Client: My target is the laminin G-like domain of chicken collagen alpha-1(XII): GFKMLESYNLTEKHFASVQGVSLESGSFPSYVAYRLHKNAFVSQPIREIHPEGLPQAYTIIMLFRLLPESPSEPFAIWQITDRDYKPQVGVVLDPGSKVLSFFNKDTRGEVQTVTFDNDEVKKIFYGSFHKVHIVVTSSNVKIYIDCSEILEKPIKEAGNITTDGYEILGKLLKGDRRSATLEIQNFDIVCSP

The starting minibinder is: GDDERRRRRARRGAELLADYLDDDDDPGSEENLPFLWYLVDMYKDDDPEVYRIAKRLLEEIMQ

In silico complex, binder last:
Amino acid sequence: GFKMLESYNLTEKHFASVQGVSLESGSFPSYVAYRLHKNAFVSQPIREIHPEGLPQAYTIIMLFRLLPESPSEPFAIWQITDRDYKPQVGVVLDPGSKVLSFFNKDTRGEVQTVTFDNDEVKKIFYGSFHKVHIVVTSSNVKIYIDCSEILEKPIKEAGNITTDGYEILGKLLKGDRRSATLEIQNFDIVCSP
Amino acid sequence: GDDERRRRRARRGAELLADYLDDDDDPGSEENLPFLWYLVDMYKDDDPEVYRIAKRLLEEIMQ
């Protein structure tokens, strides 16, 4: 599996080297979380994290809270881009409509998107810590909120990503180097459904 | 139900597009491509007007 926070230097030892990041208390006082501020730019070359690309099946696990001061705009809590910063795969949140979307490219290179807008998903936008699992297989995407299975939707088989681009946390979709404001306590990608 | 969720998504898309067009920042900047792709993809079935305008804006930037 991939310990994503370590890959971004979001650790107690190294967080000060990351633009726009501060150390905060997590979901309980004994845990820490990393706050991305409006000027955060949390990015790494894909080859530093996923030199072989993503497996066909994997699970994205995030424990985070969205801050009330975050702009009411869509943002990619996580995305992989090509070298021109064009998105290839990612998870987009829109606080205005309280929607979570997963997107990637199919084997023909066409973007496909799965959107989750049910009432349980809306809870992740209210400022408290929530654990989100997104399980991606060759044929579907399942979402879990706080360890409860919420919904499953079909996808077409994913194509390969290019690995010469960037892997970015928290970026608002519009503009240059603008960030949502959020606190992330845990982020793992596990190479199994 | 489904009709109400679809109408709500359409209203959100129109709101996002209107804010984009009213923004003081350069709406034709390449840094806005991910946002325009999002509008095209999210609203292609829900709001033909949002889809059409976002797609035209996207194509103008990419030329």

Where does it sit?

Consultant: Across several strands and neighbouring loops, where the target's nonpolar P74, V92 and L173 lie among polar residues such as D94, T113 and K174. All structures and binding effects here are computed, and no binder has been made or tested.

Client: How do R12E, Y38A and D41G together affect binding?

Consultant: Negatively, and the predicted loss is large. In the starting design, R12 on helix 1 forms a salt bridge with target D94. On helix 2, Y38 rests against target P74, V92 and L173, and D41 hydrogen-bonds to target T113. The variant cannot be placed reliably. Charge reversal and lost packing are plausible causes, but their shares are unknown.

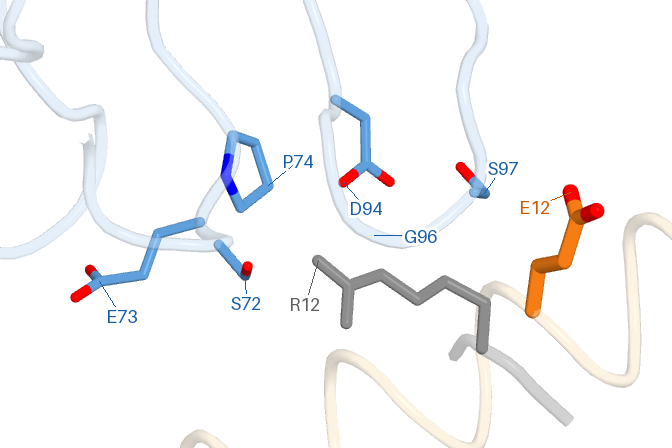
R12E near target S72, P74, D94 and S97, with the old side chain gray, the new one orange and target residues blue. The close-ups each come from a single predicted structure, whose polar contacts are dashed; some don't hold up in repeat predictions, and the text doesn't count them.

Client: Briefly, what is the expected effect of Y20W, F35Y and D41T?

Consultant: They are expected to diminish binding greatly. Binder Y20, on helix 1, touches target K174, while F35, on helix 2, lies against target P74, L173 and K174. No dependable binding arrangement emerges for the variant. A larger ring or an added hydroxyl may fit poorly, and threonine may lose the hydrogen bond to target T113. The starting design remains the incumbent, our best so far.

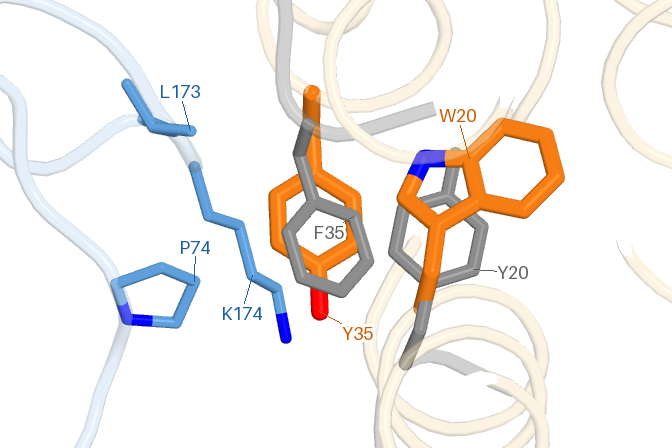
F35Y and Y20W beside target P74, L173 and K174.

Client: If E30K, W37Y and D45N were made, would binding suffer?

Consultant: No, predicted binding improves, making this the incumbent. All three lie on helix 2. Where E30 has no steady contact, K30 forms a salt bridge with target D84. Y37 keeps the tryptophan's contact with target P87 and adds V111, while position 45 stays unengaged. Binder L33 and E31 also settle against target Y85, although binder R9 loses its salt bridge to target D117. The new charge pair and packing may both help, but this trial cannot separate them.

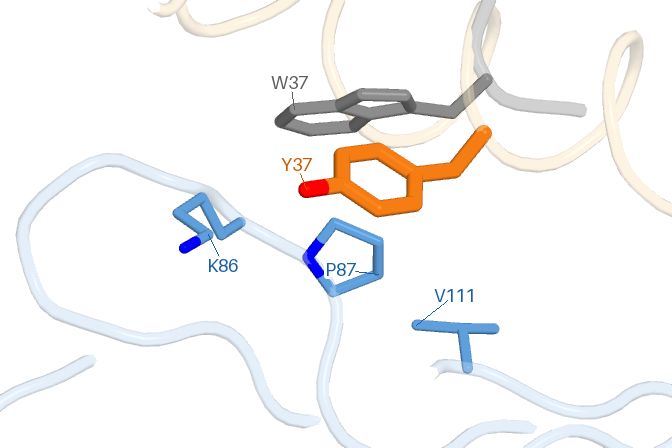
W37Y beside target K86, P87 and V111.

Client: What is the effect of K30P on that new incumbent?

Consultant: Negative, by prediction. Proline touches target Y85 but gives up the salt bridge to target D84. That suggests the lysine is useful, though proline also restricts the backbone and could alter this part of helix 2. K30 stays.

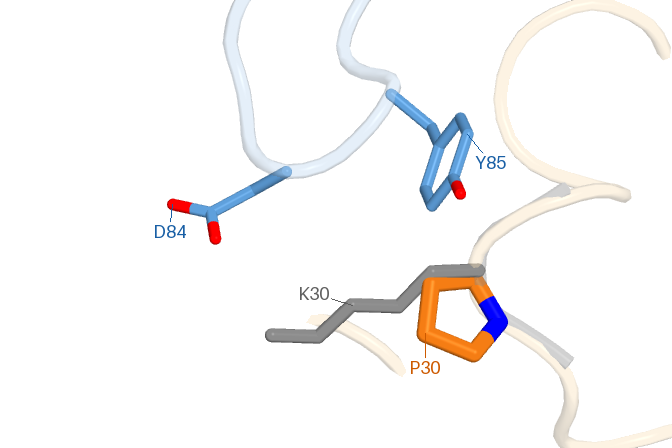
K30P with target D84 and Y85.

Client: What should I expect from L16Y?

Consultant: Essentially no change in predicted binding. L16, on helix 1, contacts target P74. Tyrosine keeps that contact, reaches target E73 and hydrogen-bonds to target D94. Meanwhile binder R12 loses its bonds to D94 and the target's S72 backbone. The gains and losses seem to cancel, so L16 stays.

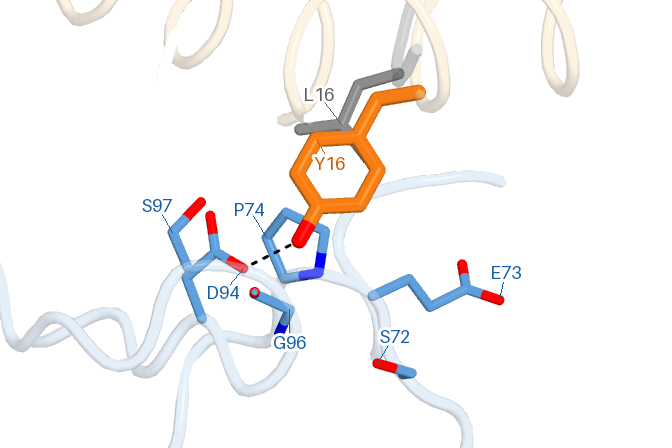
L16Y among target S72, E73, P74 and D94.

Client: Would binding suffer with Y20Q, Y38R and D41I?

Consultant: Yes, predicted binding suffers badly, and the variant's placement is too uncertain to read contacts from. The substitutions remove the binder's ring beside target K174, its ring on target P74, V92 and L173, and its carboxylate at target T113. Putting charged arginine on a nonpolar patch is a likely cost, though it is not tried alone.

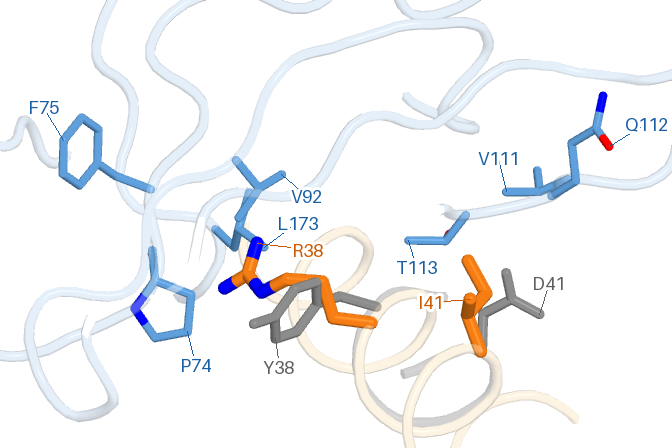
Y38R and D41I near target P74, V92, T113 and L173, with the variant laid onto the earlier design's pose.

Client: And the verdict on L33E?

Consultant: Negative, as modelled. L33, on helix 2, lies against target Y85 and K86, whereas glutamate keeps only K86. The salt bridge from binder K30 to target D84 also disappears. An acid beside a lysine might look attractive, but no salt bridge forms between them, and leucine's nonpolar surface apparently suits this loop better.

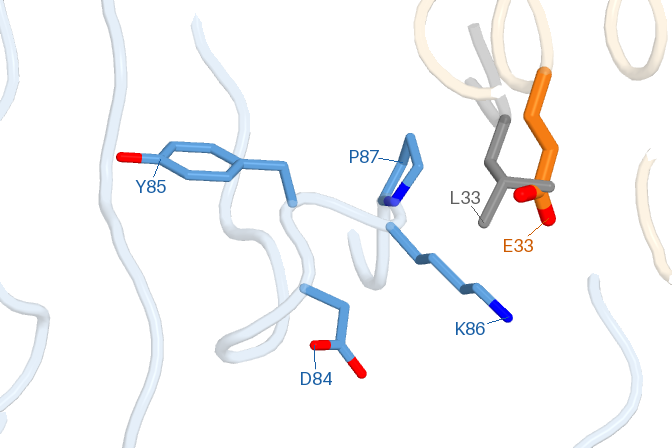
L33E beside target D84, Y85, K86 and P87.

Client: I need a short answer for my report: what is M42Q expected to do?

Consultant: It is expected to enhance binding, and it joins the incumbent. Methionine on helix 2 simply rests against target T115. Glutamine preserves that contact and hydrogen-bonds to target S101 and T115. As the only substitution, it earns the credit, probably because an amide of similar reach offers partners to those hydroxyl-bearing residues.

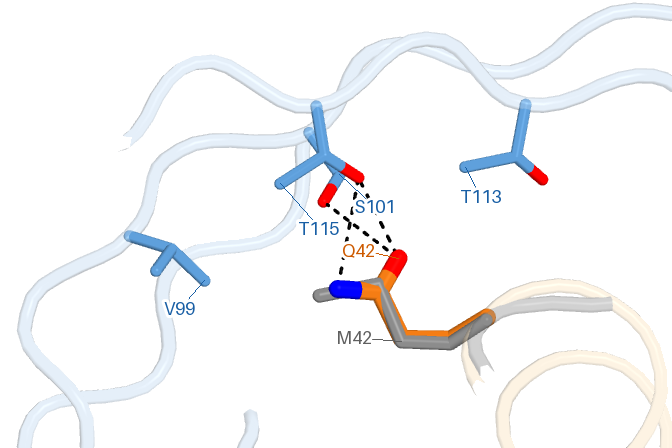
M42Q with target V99, S101, T113 and T115.

Client: If D24A, D41Q and M62Q were added, would binding suffer?

Consultant: No, it is predicted to hold about steady. Binder loop position 24 has no lasting contact either way. Q41 trades the hydrogen bonds at target T113 for packing and a backbone hydrogen bond at target V111. On helix 3, M62 leans on target K86, which Q62 only grazes. With no clear gain, none is carried forward.

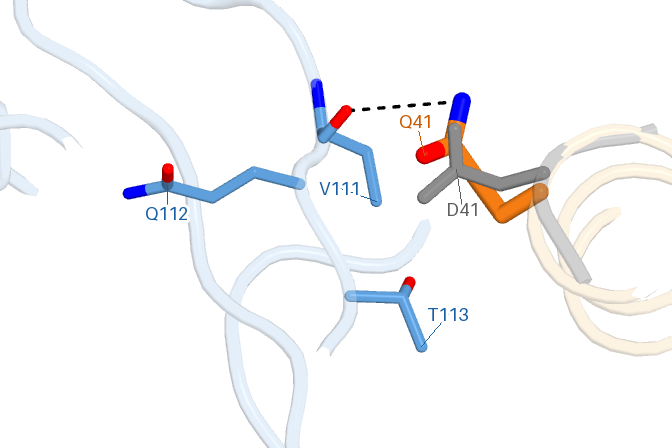
D41Q alongside target V111, Q112 and T113.

Client: What is the effect of R12Q, F35M and Y43W?

Consultant: Negative, with a steep predicted drop and no trustworthy placement. Neutral glutamine cannot reproduce the salt bridge from binder R12 to target D94, and methionine lacks the flat ring that F35 sets against target L173 and K174. Binder Y43, on helix 2, only brushes target D94, and tryptophan adds bulk there. Any of these could contribute.

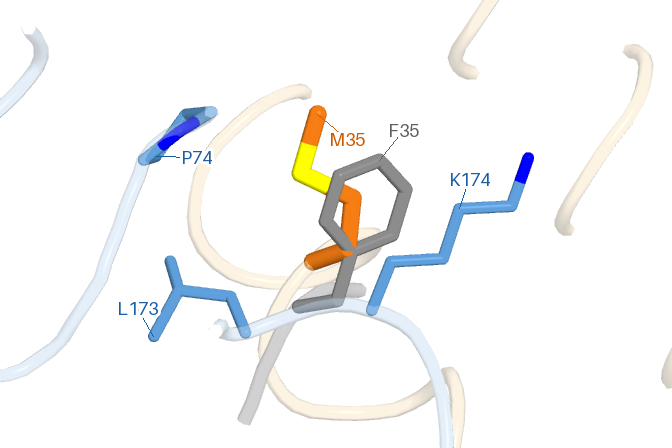
F35M near target P74, L173 and K174.

Client: What is expected of D41Q alone?

Consultant: No appreciable effect on predicted binding, so D41 stays. Glutamine contacts target V111 and loses the hydrogen bonds to target T113. Those bonds therefore look replaceable, which cautions against blaming their loss for the earlier drops. Glycine, threonine and isoleucine could still carry costs of their own.

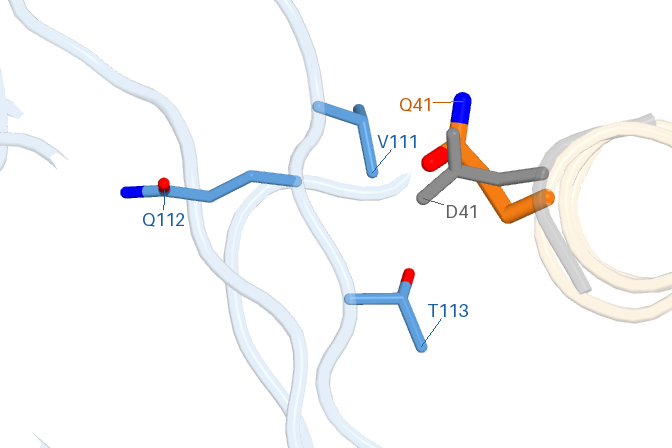
D41Q with target V111, Q112 and T113.

Client: Would Y20F hurt binding?

Consultant: No, modelled binding stays about level. In the incumbent, Y20 no longer has a steady target contact. Phenylalanine touches target K174 without a clear benefit, suggesting that neither this contact nor the hydroxyl matters much. Y20 is kept.

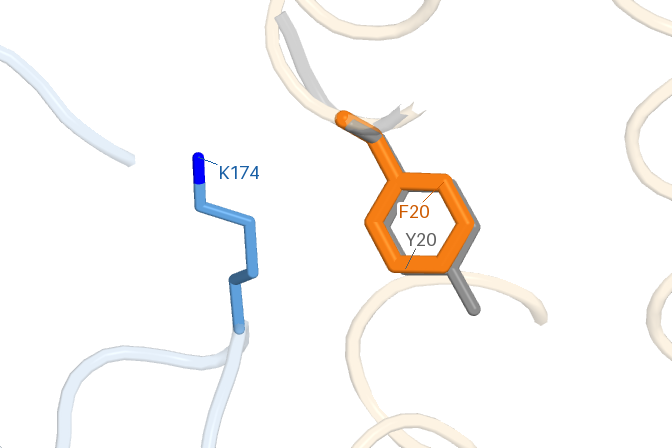
Y20F beside target K174.

Client: What is the effect of R9A, P34I and Y37R?

Consultant: Negative, and strongly so in the prediction, which finds no reliable arrangement. R9, on helix 1, hardly reaches target D117. On helix 2, P34 skims target Q79, Y85, P87 and L173, while Y37 sits against target P87 and V111. Arginine may suit that nonpolar surface poorly, and replacing proline may change the helix's local shape, but the contacts single out no cause.

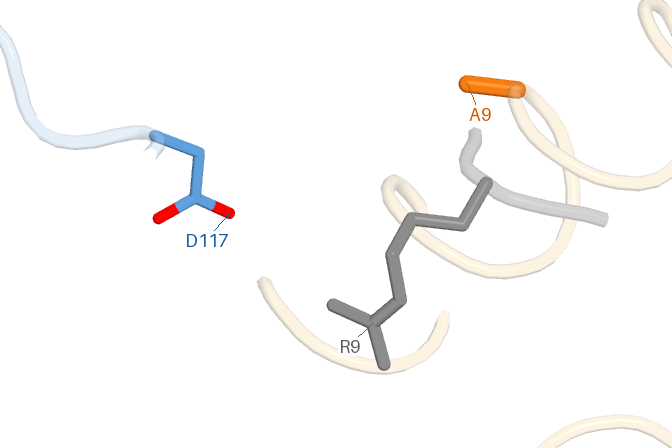
R9A and target D117, with the variant laid onto the earlier design's pose.

Client: In short, what is the expected effect of D3E?

Consultant: Binding is expected to stay much the same. Neither acid makes a steady target contact from this early position in helix 1, and the charge is conserved. The incumbent stands.

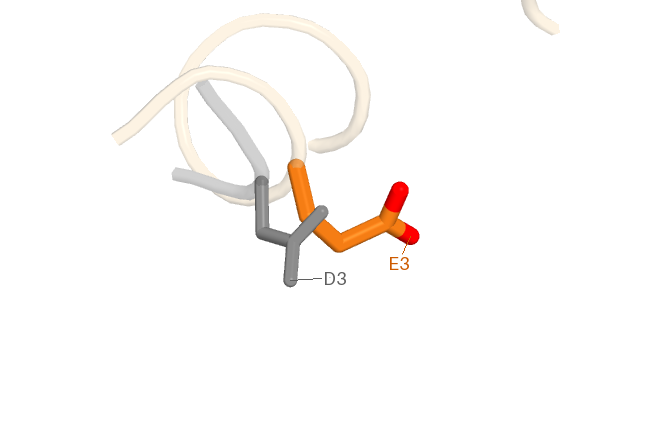
D3E, with no target residue close enough to be drawn.

Client: If L16V, D25E and L33E were made, would binding suffer?

Consultant: Yes, severely, according to the prediction. The shorter V16 loses target P74, and E33 loses target Y85 and scarcely reaches K86. Binder R12 also lets go of target S72, D94 and S97. In the binder's loop, E25 avoids the close approach of D25 to the like-charged target D176, but any relief appears outweighed. L33E is already unfavorable alone on an earlier incumbent, and disruption along helix 1 may add to that.

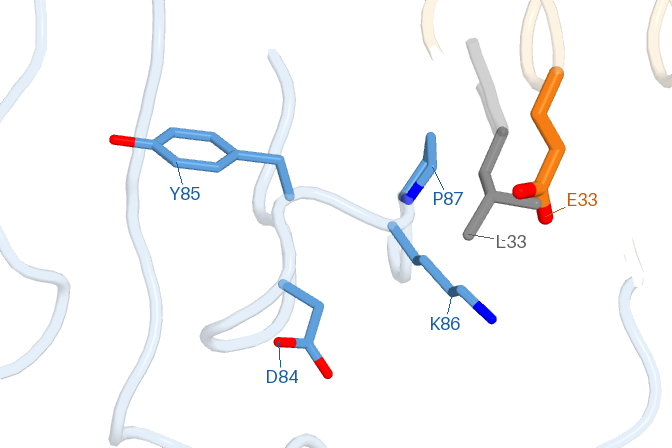
L33E near target D84, Y85, K86 and P87.

Client: Which design is best overall?

Consultant: The one carrying E30K, W37Y, M42Q and D45N, predicted to bind far better than the start: GDDERRRRRARRGAELLADYLDDDDDPGSKENLPFLYYLVDQYKNDDPEVYRIAKRLLEEIMQ

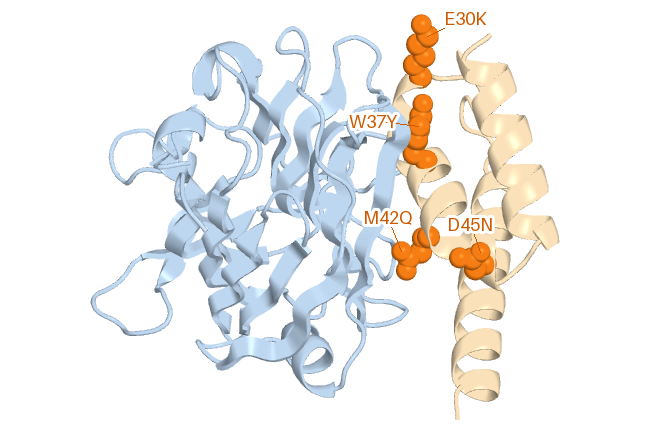
The final complex, with the target pale blue, the binder pale orange and side chains that differ from the start as orange spheres.

Client: So what does this target want from a binder?

Consultant: The predictions favor nonpolar packing bordered by matched polar groups. The packing comes from binder L16 on target P74, L33 on target Y85 and K86, and aromatic rings at binder positions 35, 37 and 38 over target L173, P87, V111 and V92. Around these, they favor binder R12 at target D94, K30 at target D84, and Q42 at target S101 and T115.

Single substitutions support K30, L33 and Q42 most directly, while the case for R12 and the rings rests on contacts and combined changes. The binder tolerates glutamate at 3, tyrosine at 16, phenylalanine at 20 and glutamine at 41. The predictions argue against proline at 30, glutamate at 33 and, less certainly, removing the positive charge at 12 or replacing those aromatic rings with small or charged side chains.